# Side-chain swaps in a minibinder against a bacterial 4'-phosphopantetheinyl transferase domain

The surface covered by this 65-residue minibinder was a patch of mostly helices and loops, mixing hydrophobic and charged side chains, on a bacterial 4'-phosphopantetheinyl transferase domain-containing protein.

Target sequence: MEILGVGTDIEIINSFRAKPYDGHKVLYNKIFSKAEISYCLNKNDSYASFAGKFCAKEAVIKAFKHTNLFDIISVEIINNANGEPEAFTNGNKLHCFLSISHTNDQALAFCVAYA

Starting binder: MKAKISKEAWEAMSPEERQLFIEALNVTEEEAERMAEEGRKVEVDILTPRILEIVKNAVGSIEIV

Predicted complex (target, then binder):
Amino acid sequence: MEILGVGTDIEIINSFRAKPYDGHKVLYNKIFSKAEISYCLNKNDSYASFAGKFCAKEAVIKAFKHTNLFDIISVEIINNANGEPEAFTNGNKLHCFLSISHTNDQALAFCVAYA
Amino acid sequence: MKAKISKEAWEAMSPEERQLFIEALNVTEEEAERMAEEGRKVEVDILTPRILEIVKNAVGSIEIV
């Protein structure tokens, strides 16, 4: 296994609460897929979830910088049956390790791209 | 942060581009129309640098000052 890159991102959750999905749907659809939006809206704290997924997408883009491929909408973060986040582009799973965490105030993600 | 947009740029936007502009900058449609007509800078609330990049790529003519 070869490590190709690493990426991280941290975001203030309240920044997402200040621009809620209702009233900002065009913006959210420029950032998140419909599957990501549906997932986050079903969580107890939807905006912690949105911030977490945003962090994950940014972390993935940074870890895969050597490919020079991705705007944020092109990366999709989908949780598997165990609740673990996985990253996809064009329906294909990216080869990376990905972790998302948050406090009440901030969300963070970390990504290691591998070959 | 303050933003400004020309009348020409605003008039060239599609309805979807205008909606993105007002949502991303957290302004009302009336405020955006006033920005364009008057050509003046308006205080805006941008979520992150990524959001600013999305707006610039979509509309092309936004100035941040």
């Amino acid at each position: 296994m070869e490590i190709l890159g690493v990426g991280t991102d941290i975001e203030i959750i309240n920044s997402f609460r200040a621009k809620p999905y209702d009233g900002h749907k065009v913006l959210y659809n420029k950032i998140f897929s419909k599957a990501e939006i549906s997932y986050c809206l079903n969580k107890n704290d939807s905006y912690a979830s949105f911030a977490g997924k945003f962090c994950a997408k940014e972390a993935v883009i940074k870890a895969f910088k050597h490919t020079n491929l991705f705007d944020i909408i092109s990366v999709e973060i989908i949780n598997n049956a165990n609740g673990e986040p996985e990253a996809f582009t064009n329906g294909n799973k990216l080869h990376c390790f990905l972790s998302i965490s948050h406090t009440n105030d901030q969300a963070l993600a970390f990504c290691v791209a591998y070959a | 942060m303050k933003a400004k947009i020309s009348k020409e740029a605003w008039e060239a936007m599609s309805p979807e581009e205008r909606q993105l502009f007002i949502e991303a900058l957290n302004v009302t449609e009336e405020e955006a129309e006033r920005m364009a007509e008057e050509g003046r800078k308006v205080e805006v609330d941008i979520l992150t640098p990524r959001i600013l990049e999305i707006v610039k790529n979509a509309v092309g003519s936004i100035e941040i000052v």

All structures and binding changes described here were computed predictions, not measurements. Each variant was made from the running best, initially the starting binder, and compared with it.

## Glu23Ile

Glu23, in the binder's second helix, lay against target His24 and Val26 and hydrogen-bonded to the backbone of target Val26 and Leu27. After Glu23Ile, the binder was predicted to hold the target more loosely than the running best did. No reliable bound arrangement emerged, perhaps because an isoleucine side chain cannot accept hydrogen bonds.

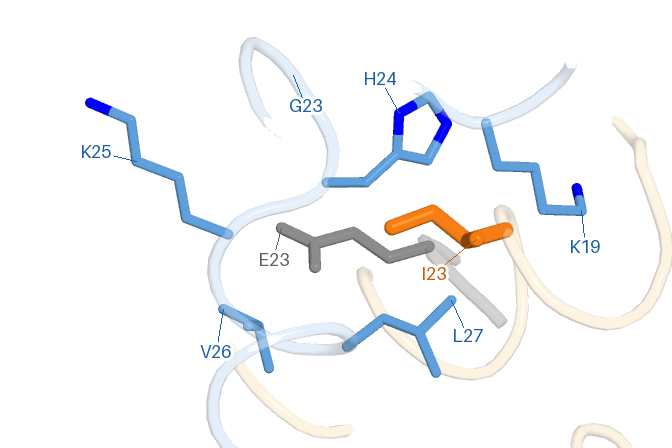
Glu23Ile near target His24, Val26 and Leu27, with the old side chain gray, the new one orange and target residues blue. The close-ups each come from a single predicted structure, whose polar contacts are dashed; only those that persist from model to model count as bonds in the text.

## Glu23His

The same glutamate, with its bonds to the target backbone, was next swapped for histidine. The predicted effect was a severe impairment, and the binder's placement was again uncertain. Although polar, a histidine ring probably could not reproduce a carboxylate's charge and bonding geometry.

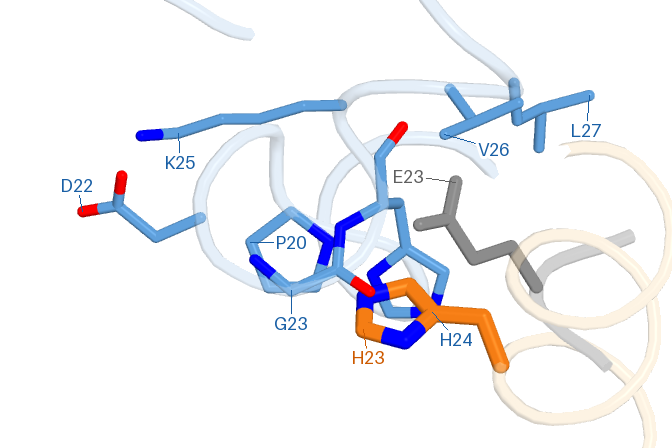
Glu23His, laid onto the earlier pose, near target His24, Val26 and Leu27.

## Asn26Asp

Binder Asn26, in a loop, only grazed target Ala18, Lys19 and His24. In the Asn26Asp variant, the modelled interaction was strengthened, making this the running best. The aspartate formed a salt bridge with target Lys19 and a hydrogen bond to His24, while the backbone of binder Ala24 gained a hydrogen bond to Lys19. Adding negative charge with little change in shape apparently suited the lysine.

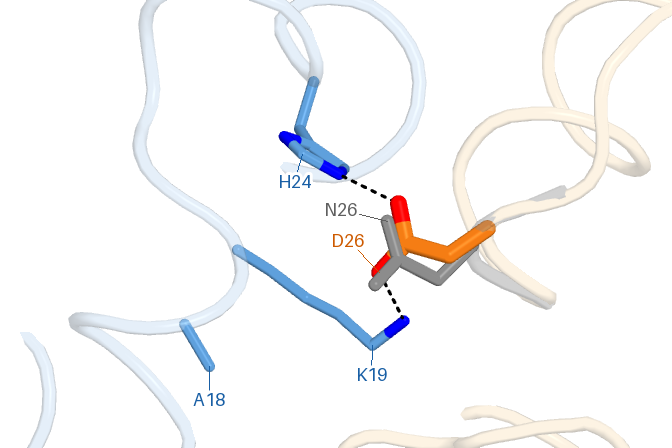
Asn26Asp beside target Ala18, Lys19 and His24.

## Ile54Val

Ile54, in the binder's fourth helix, rested against target Lys30. Given Ile54Val, the binder was expected to bind worse. Valine still reached the lysine but, being one carbon smaller, may have covered less of its hydrocarbon stem.

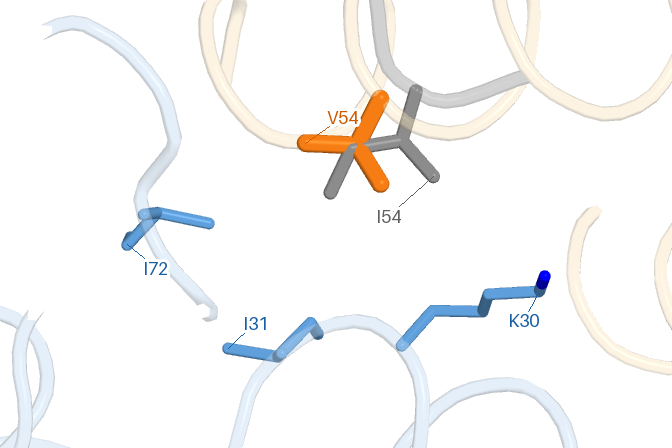
Ile54Val with target Lys30, Ile31 and Ile72.

## Ile51Tyr

Binder Ile51, in the same helix, contacted target Leu27 and Ile31. With tyrosine there, computed binding was weaker than for the running best. Both contacts survived and binder Glu16 gained a salt bridge to target Lys30, but binder Asp45 lost its backbone hydrogen bond to target Lys19. The bulky ring may have nudged the binder out of position.

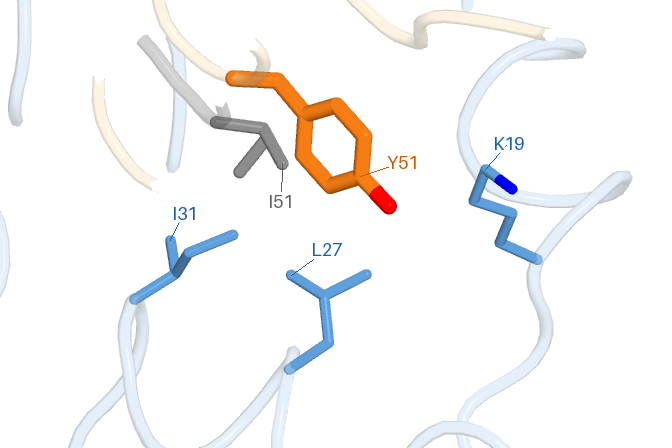
Ile51Tyr with target Lys19, Leu27 and Ile31.

## Ile51Val and Ser61Asn

Binder Ile51, against target Leu27 and Ile31, became valine, while Ser61, a loop residue without lasting target contact, became asparagine. After these swaps, the binder was predicted to hold on more tightly, and both were carried forward. Val51 touched only target Leu27, and Asn61 remained unengaged. The contacts did not explain the gain, and neither swap could be credited alone.

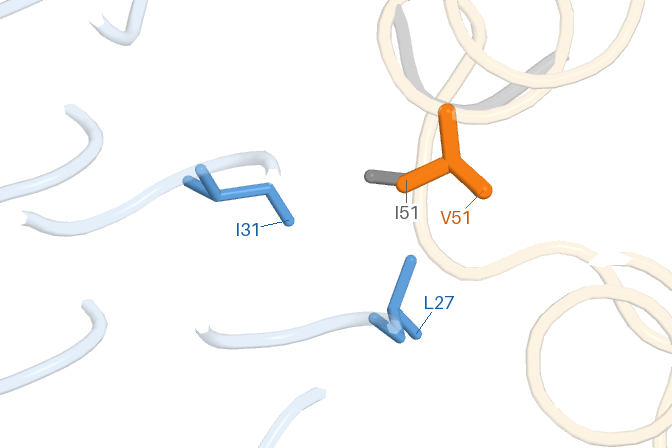
Ile51Val beside target Leu27 and Ile31.

## Ile54Val in the Val51 background

Binder Ile54, still against target Lys30, was swapped for valine in the new running best. The computed result was a large impairment. Val54 kept its contact and binder Arg50 gained packing against target Glu58, but binder Val51 lost target Leu27. Shortening side chains on neighboring helical turns may have left this face too sparsely filled.

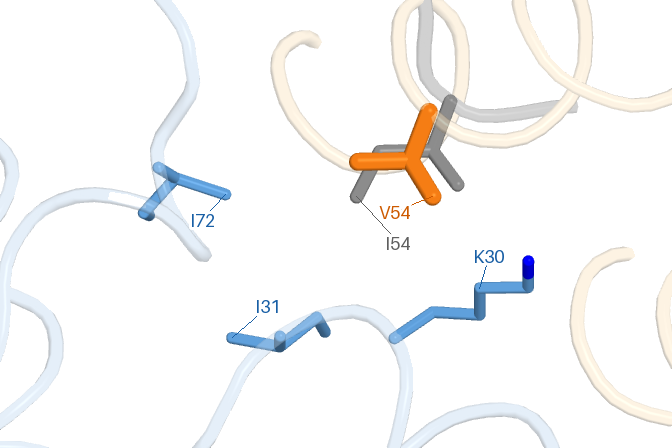
Ile54Val with target Lys30, Ile31 and Ile72.

## Ile46Phe

Binder Ile46, in a loop, merely brushed target Lys19. In the Ile46Phe variant, the predicted interaction was greatly weakened. Phenylalanine found no stable target contact, and binder Thr48, Arg50 and Ile54 lost their hold on target Phe54, Ile72 and Lys30, respectively. The ring may have disturbed the seating of the loop and the following helix.

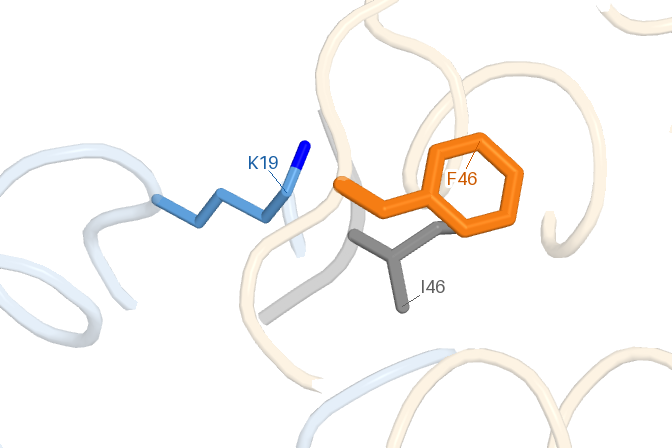
Ile46Phe near target Lys19.

## Glu16Arg and Arg50Leu

Binder Glu16, in the second helix, skimmed target Val26. Binder Arg50, in the fourth, lay against target Phe54 and Ile72, formed a salt bridge with Glu58 and hydrogen-bonded to the Phe70 backbone. Given Glu16Arg and Arg50Leu, the binder was expected to bind far worse. Arg16 stayed peripheral, and Leu50 touched target Ile31 and Phe54 without any polar bonds. Losing those bonds was a plausible cause, though the charge reversal at binder position 16 could have contributed.

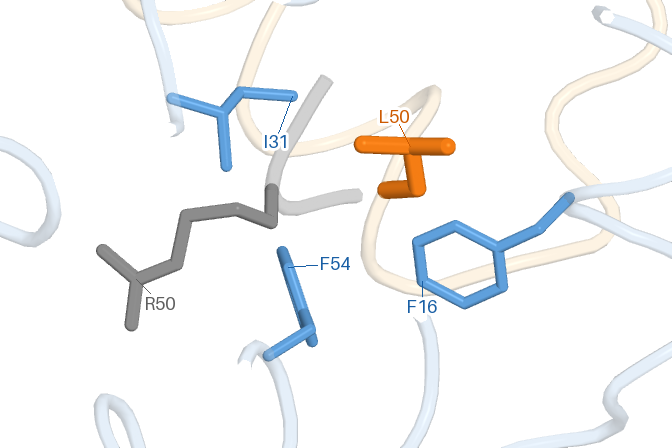
Arg50Leu, with the old binder laid onto the new pose, near target Phe16, Ile31 and Phe54.

## Ile54Asp

Binder Ile54, resting on target Lys30, was swapped for aspartate. This variant was computed to bind much more weakly than the running best. Asp54 scarcely reached the lysine and formed no salt bridge, although binder Val51 picked up target Ile31. Together with the valine results, this suggested that the position needed hydrophobic bulk more than an opposite charge.

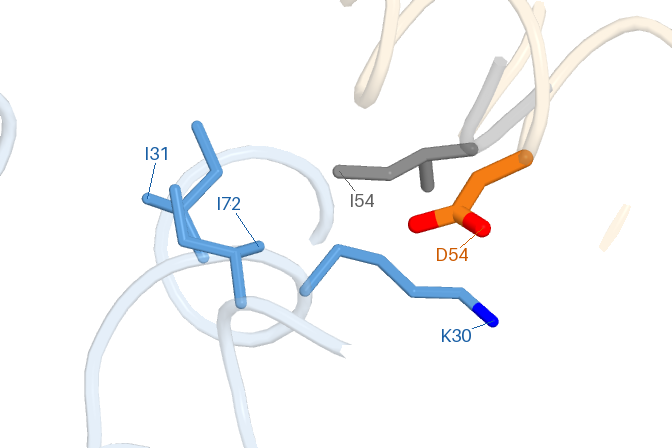
Ile54Asp with target Lys30, Ile31 and Ile72.

## Asp45Gln and Leu47Gln

In a binder loop, Asp45 hydrogen-bonded through its backbone to target Lys19, and Leu47 nestled against target Ser15, Phe16 and Lys19. After both became glutamine, the predicted hold was far looser, with no dependable placement. A polar amide probably suited the phenylalanine poorly, but the loss of negative charge near the lysine might also have mattered.

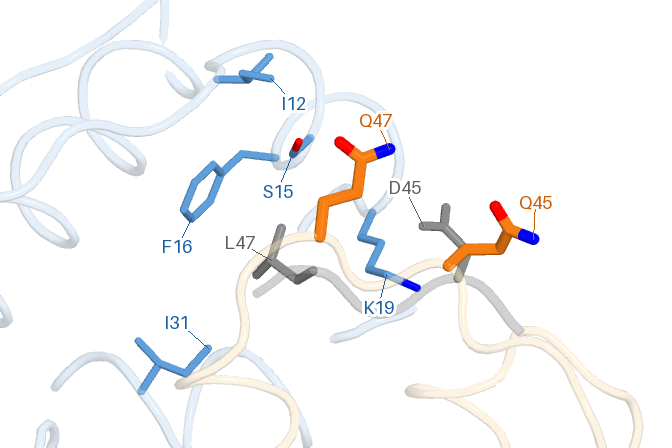
Leu47Gln and Asp45Gln, laid onto the earlier pose, near target Ser15, Phe16 and Lys19.

## Glu16Asn and Asp26Asn

Binder Glu16 grazed target Val26, while binder Asp26 bridged to target Lys19 and both touched and hydrogen-bonded to His24. Swapping both for asparagine was a probable impairment to modelled binding. Asn16 stayed marginal, and Asn26 simply leaned on target Lys19. Binder Asp45 gained a salt bridge to that lysine, but binder Ala24 lost its bond to it, and binder Glu23 lost target Gly23. This fitted the earlier benefit of Asp26, without excluding an effect of Glu16Asn.

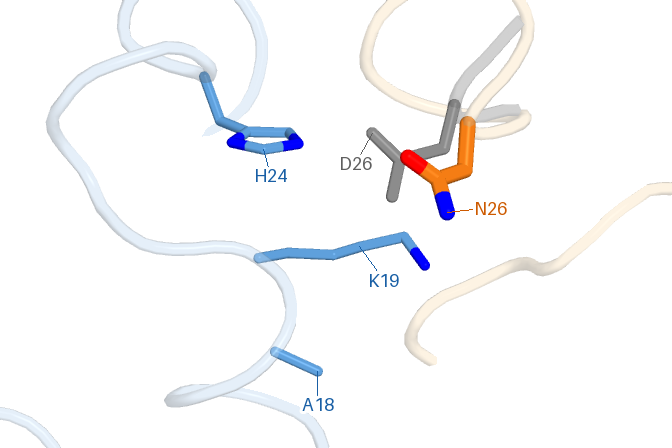
Asp26Asn beside target Ala18, Lys19 and His24.

## Asp26Leu

Binder Asp26, bonded to target Lys19 and His24, was next changed alone. In the Asp26Leu variant, the computed interaction was sharply weakened. Leucine lay against Lys19 but made neither polar bond. Binder Glu23 lost target Gly23, while binder Arg50 gained packing against target Glu58. Hydrophobic contact apparently could not replace the carboxylate.

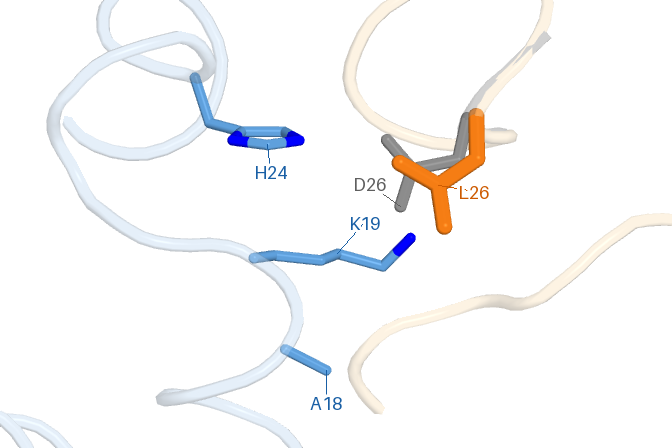
Asp26Leu beside target Ala18, Lys19 and His24.

## Lys41Pro

Binder Lys41 sat in a loop with no persistent target contact. Given Lys41Pro, the binder was expected to bind better, and this became the running best. Proline made no lasting contact either, so the interface offered no explanation. A stiffer loop or the removal of a positive charge may have helped indirectly.

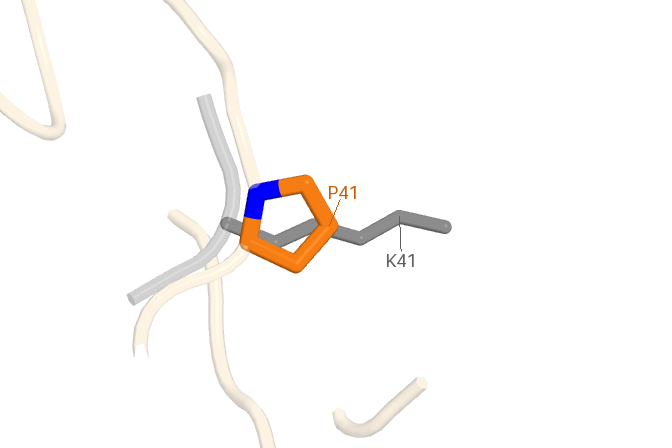
Lys41Pro, with no target residue close enough to be drawn.

## Gln19Glu and Leu20Glu

In the binder's second helix, Gln19 touched target Val26, and Leu20 covered target Val26, Leu27 and Lys30. With glutamate at both positions, predicted binding was far weaker, and no trustworthy pose was found. Burying charge against this largely hydrophobic patch was probably costly, though the swaps were not tested separately.

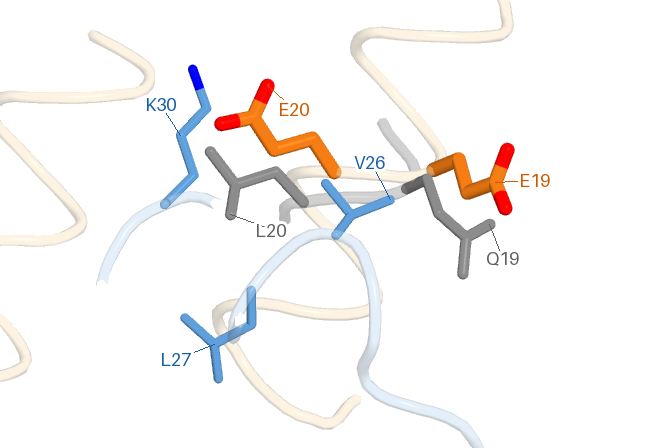
Leu20Glu and Gln19Glu, laid onto the earlier pose, near target Val26, Leu27 and Lys30.

## Glu23Asp and Asp26Glu

Binder Glu23 touched target Gly23, His24 and Val26 and bonded to the backbone of target Lys25, Val26 and Leu27, while binder Asp26 engaged target Lys19 and His24. After Glu23Asp and Asp26Glu, the modelled hold was looser. Asp23 lay against target His24 and Leu27 and kept the backbone bonds except that to Lys25. Glu26 retained the salt bridge and hydrogen bond but no longer packed against Lys19. Binder Asp45 gained a salt bridge to that lysine, and binder Ala24 lost its bond to it. With charge conserved, side-chain length seemed to matter at one or both positions.

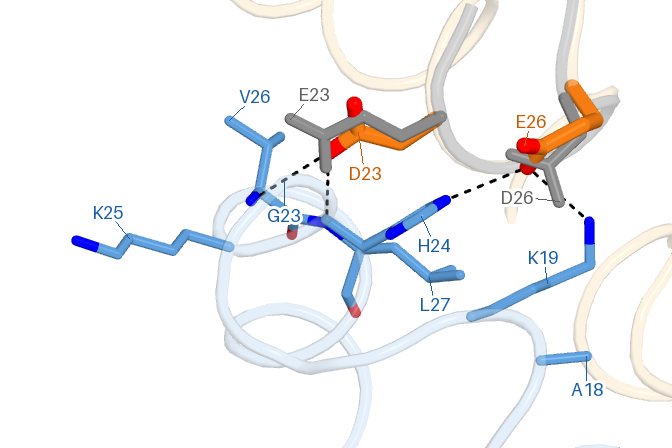
Glu23Asp and Asp26Glu with target Lys19, His24, Lys25, Val26 and Leu27.

## Ala24Asn

Binder Ala24, in the second helix, hydrogen-bonded through its backbone to target Lys19. The predicted effect of Ala24Asn was a severe impairment, leaving the pose unresolved. Asparagine is larger and less favorable in helices than alanine, so it may have distorted the segment presenting binder Glu23 and Asp26.

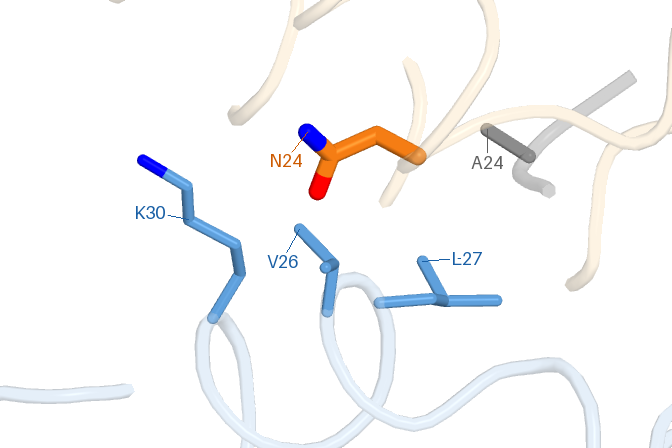
Ala24Asn near target Val26, Leu27 and Lys30.

## The overall best design

The best design carried Asn26Asp, Lys41Pro, Ile51Val and Ser61Asn. It was predicted to bind far better than the starting binder, through a confidently modelled interface.

Final binder: MKAKISKEAWEAMSPEERQLFIEALDVTEEEAERMAEEGRPVEVDILTPRVLEIVKNAVGNIEIV

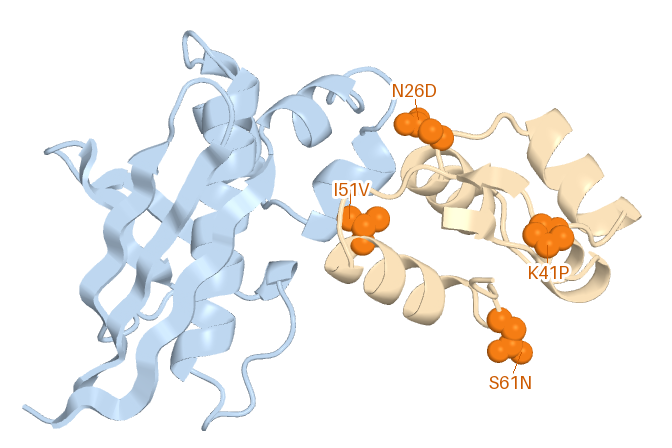
The whole final complex, with the target pale blue, the binder pale orange and side chains differing from the start as orange spheres.

## What the target wanted from a binder

The predictions favored precisely placed acidic side chains: binder Glu23 against the backbone of target Lys25, Val26 and Leu27, and binder Asp26 beside target Lys19 and His24. That lysine also bonded to the backbones of binder Ala24 and Asp45.

They also favored hydrophobic cover, with binder Leu20 over target Val26, Leu27 and Lys30, binder Leu47 against target Phe16, a compact residue such as binder Val51 on target Leu27, and binder Ile54 along target Lys30. Binder Arg50 combined packing on target Phe54 and Ile72 with a salt bridge to Glu58. Support for Leu20, Leu47, Arg50 and Val51 came from paired swaps and was therefore less certain. Away from the interface, binder Pro41 was favored.

The changes to avoid in the binder, according to the predictions, were removing the carboxylate at 23 or 26, asparagine at 24, aromatic rings at 46 or 51, a smaller side chain at 54, and polar or charged groups in place of the hydrophobic cover.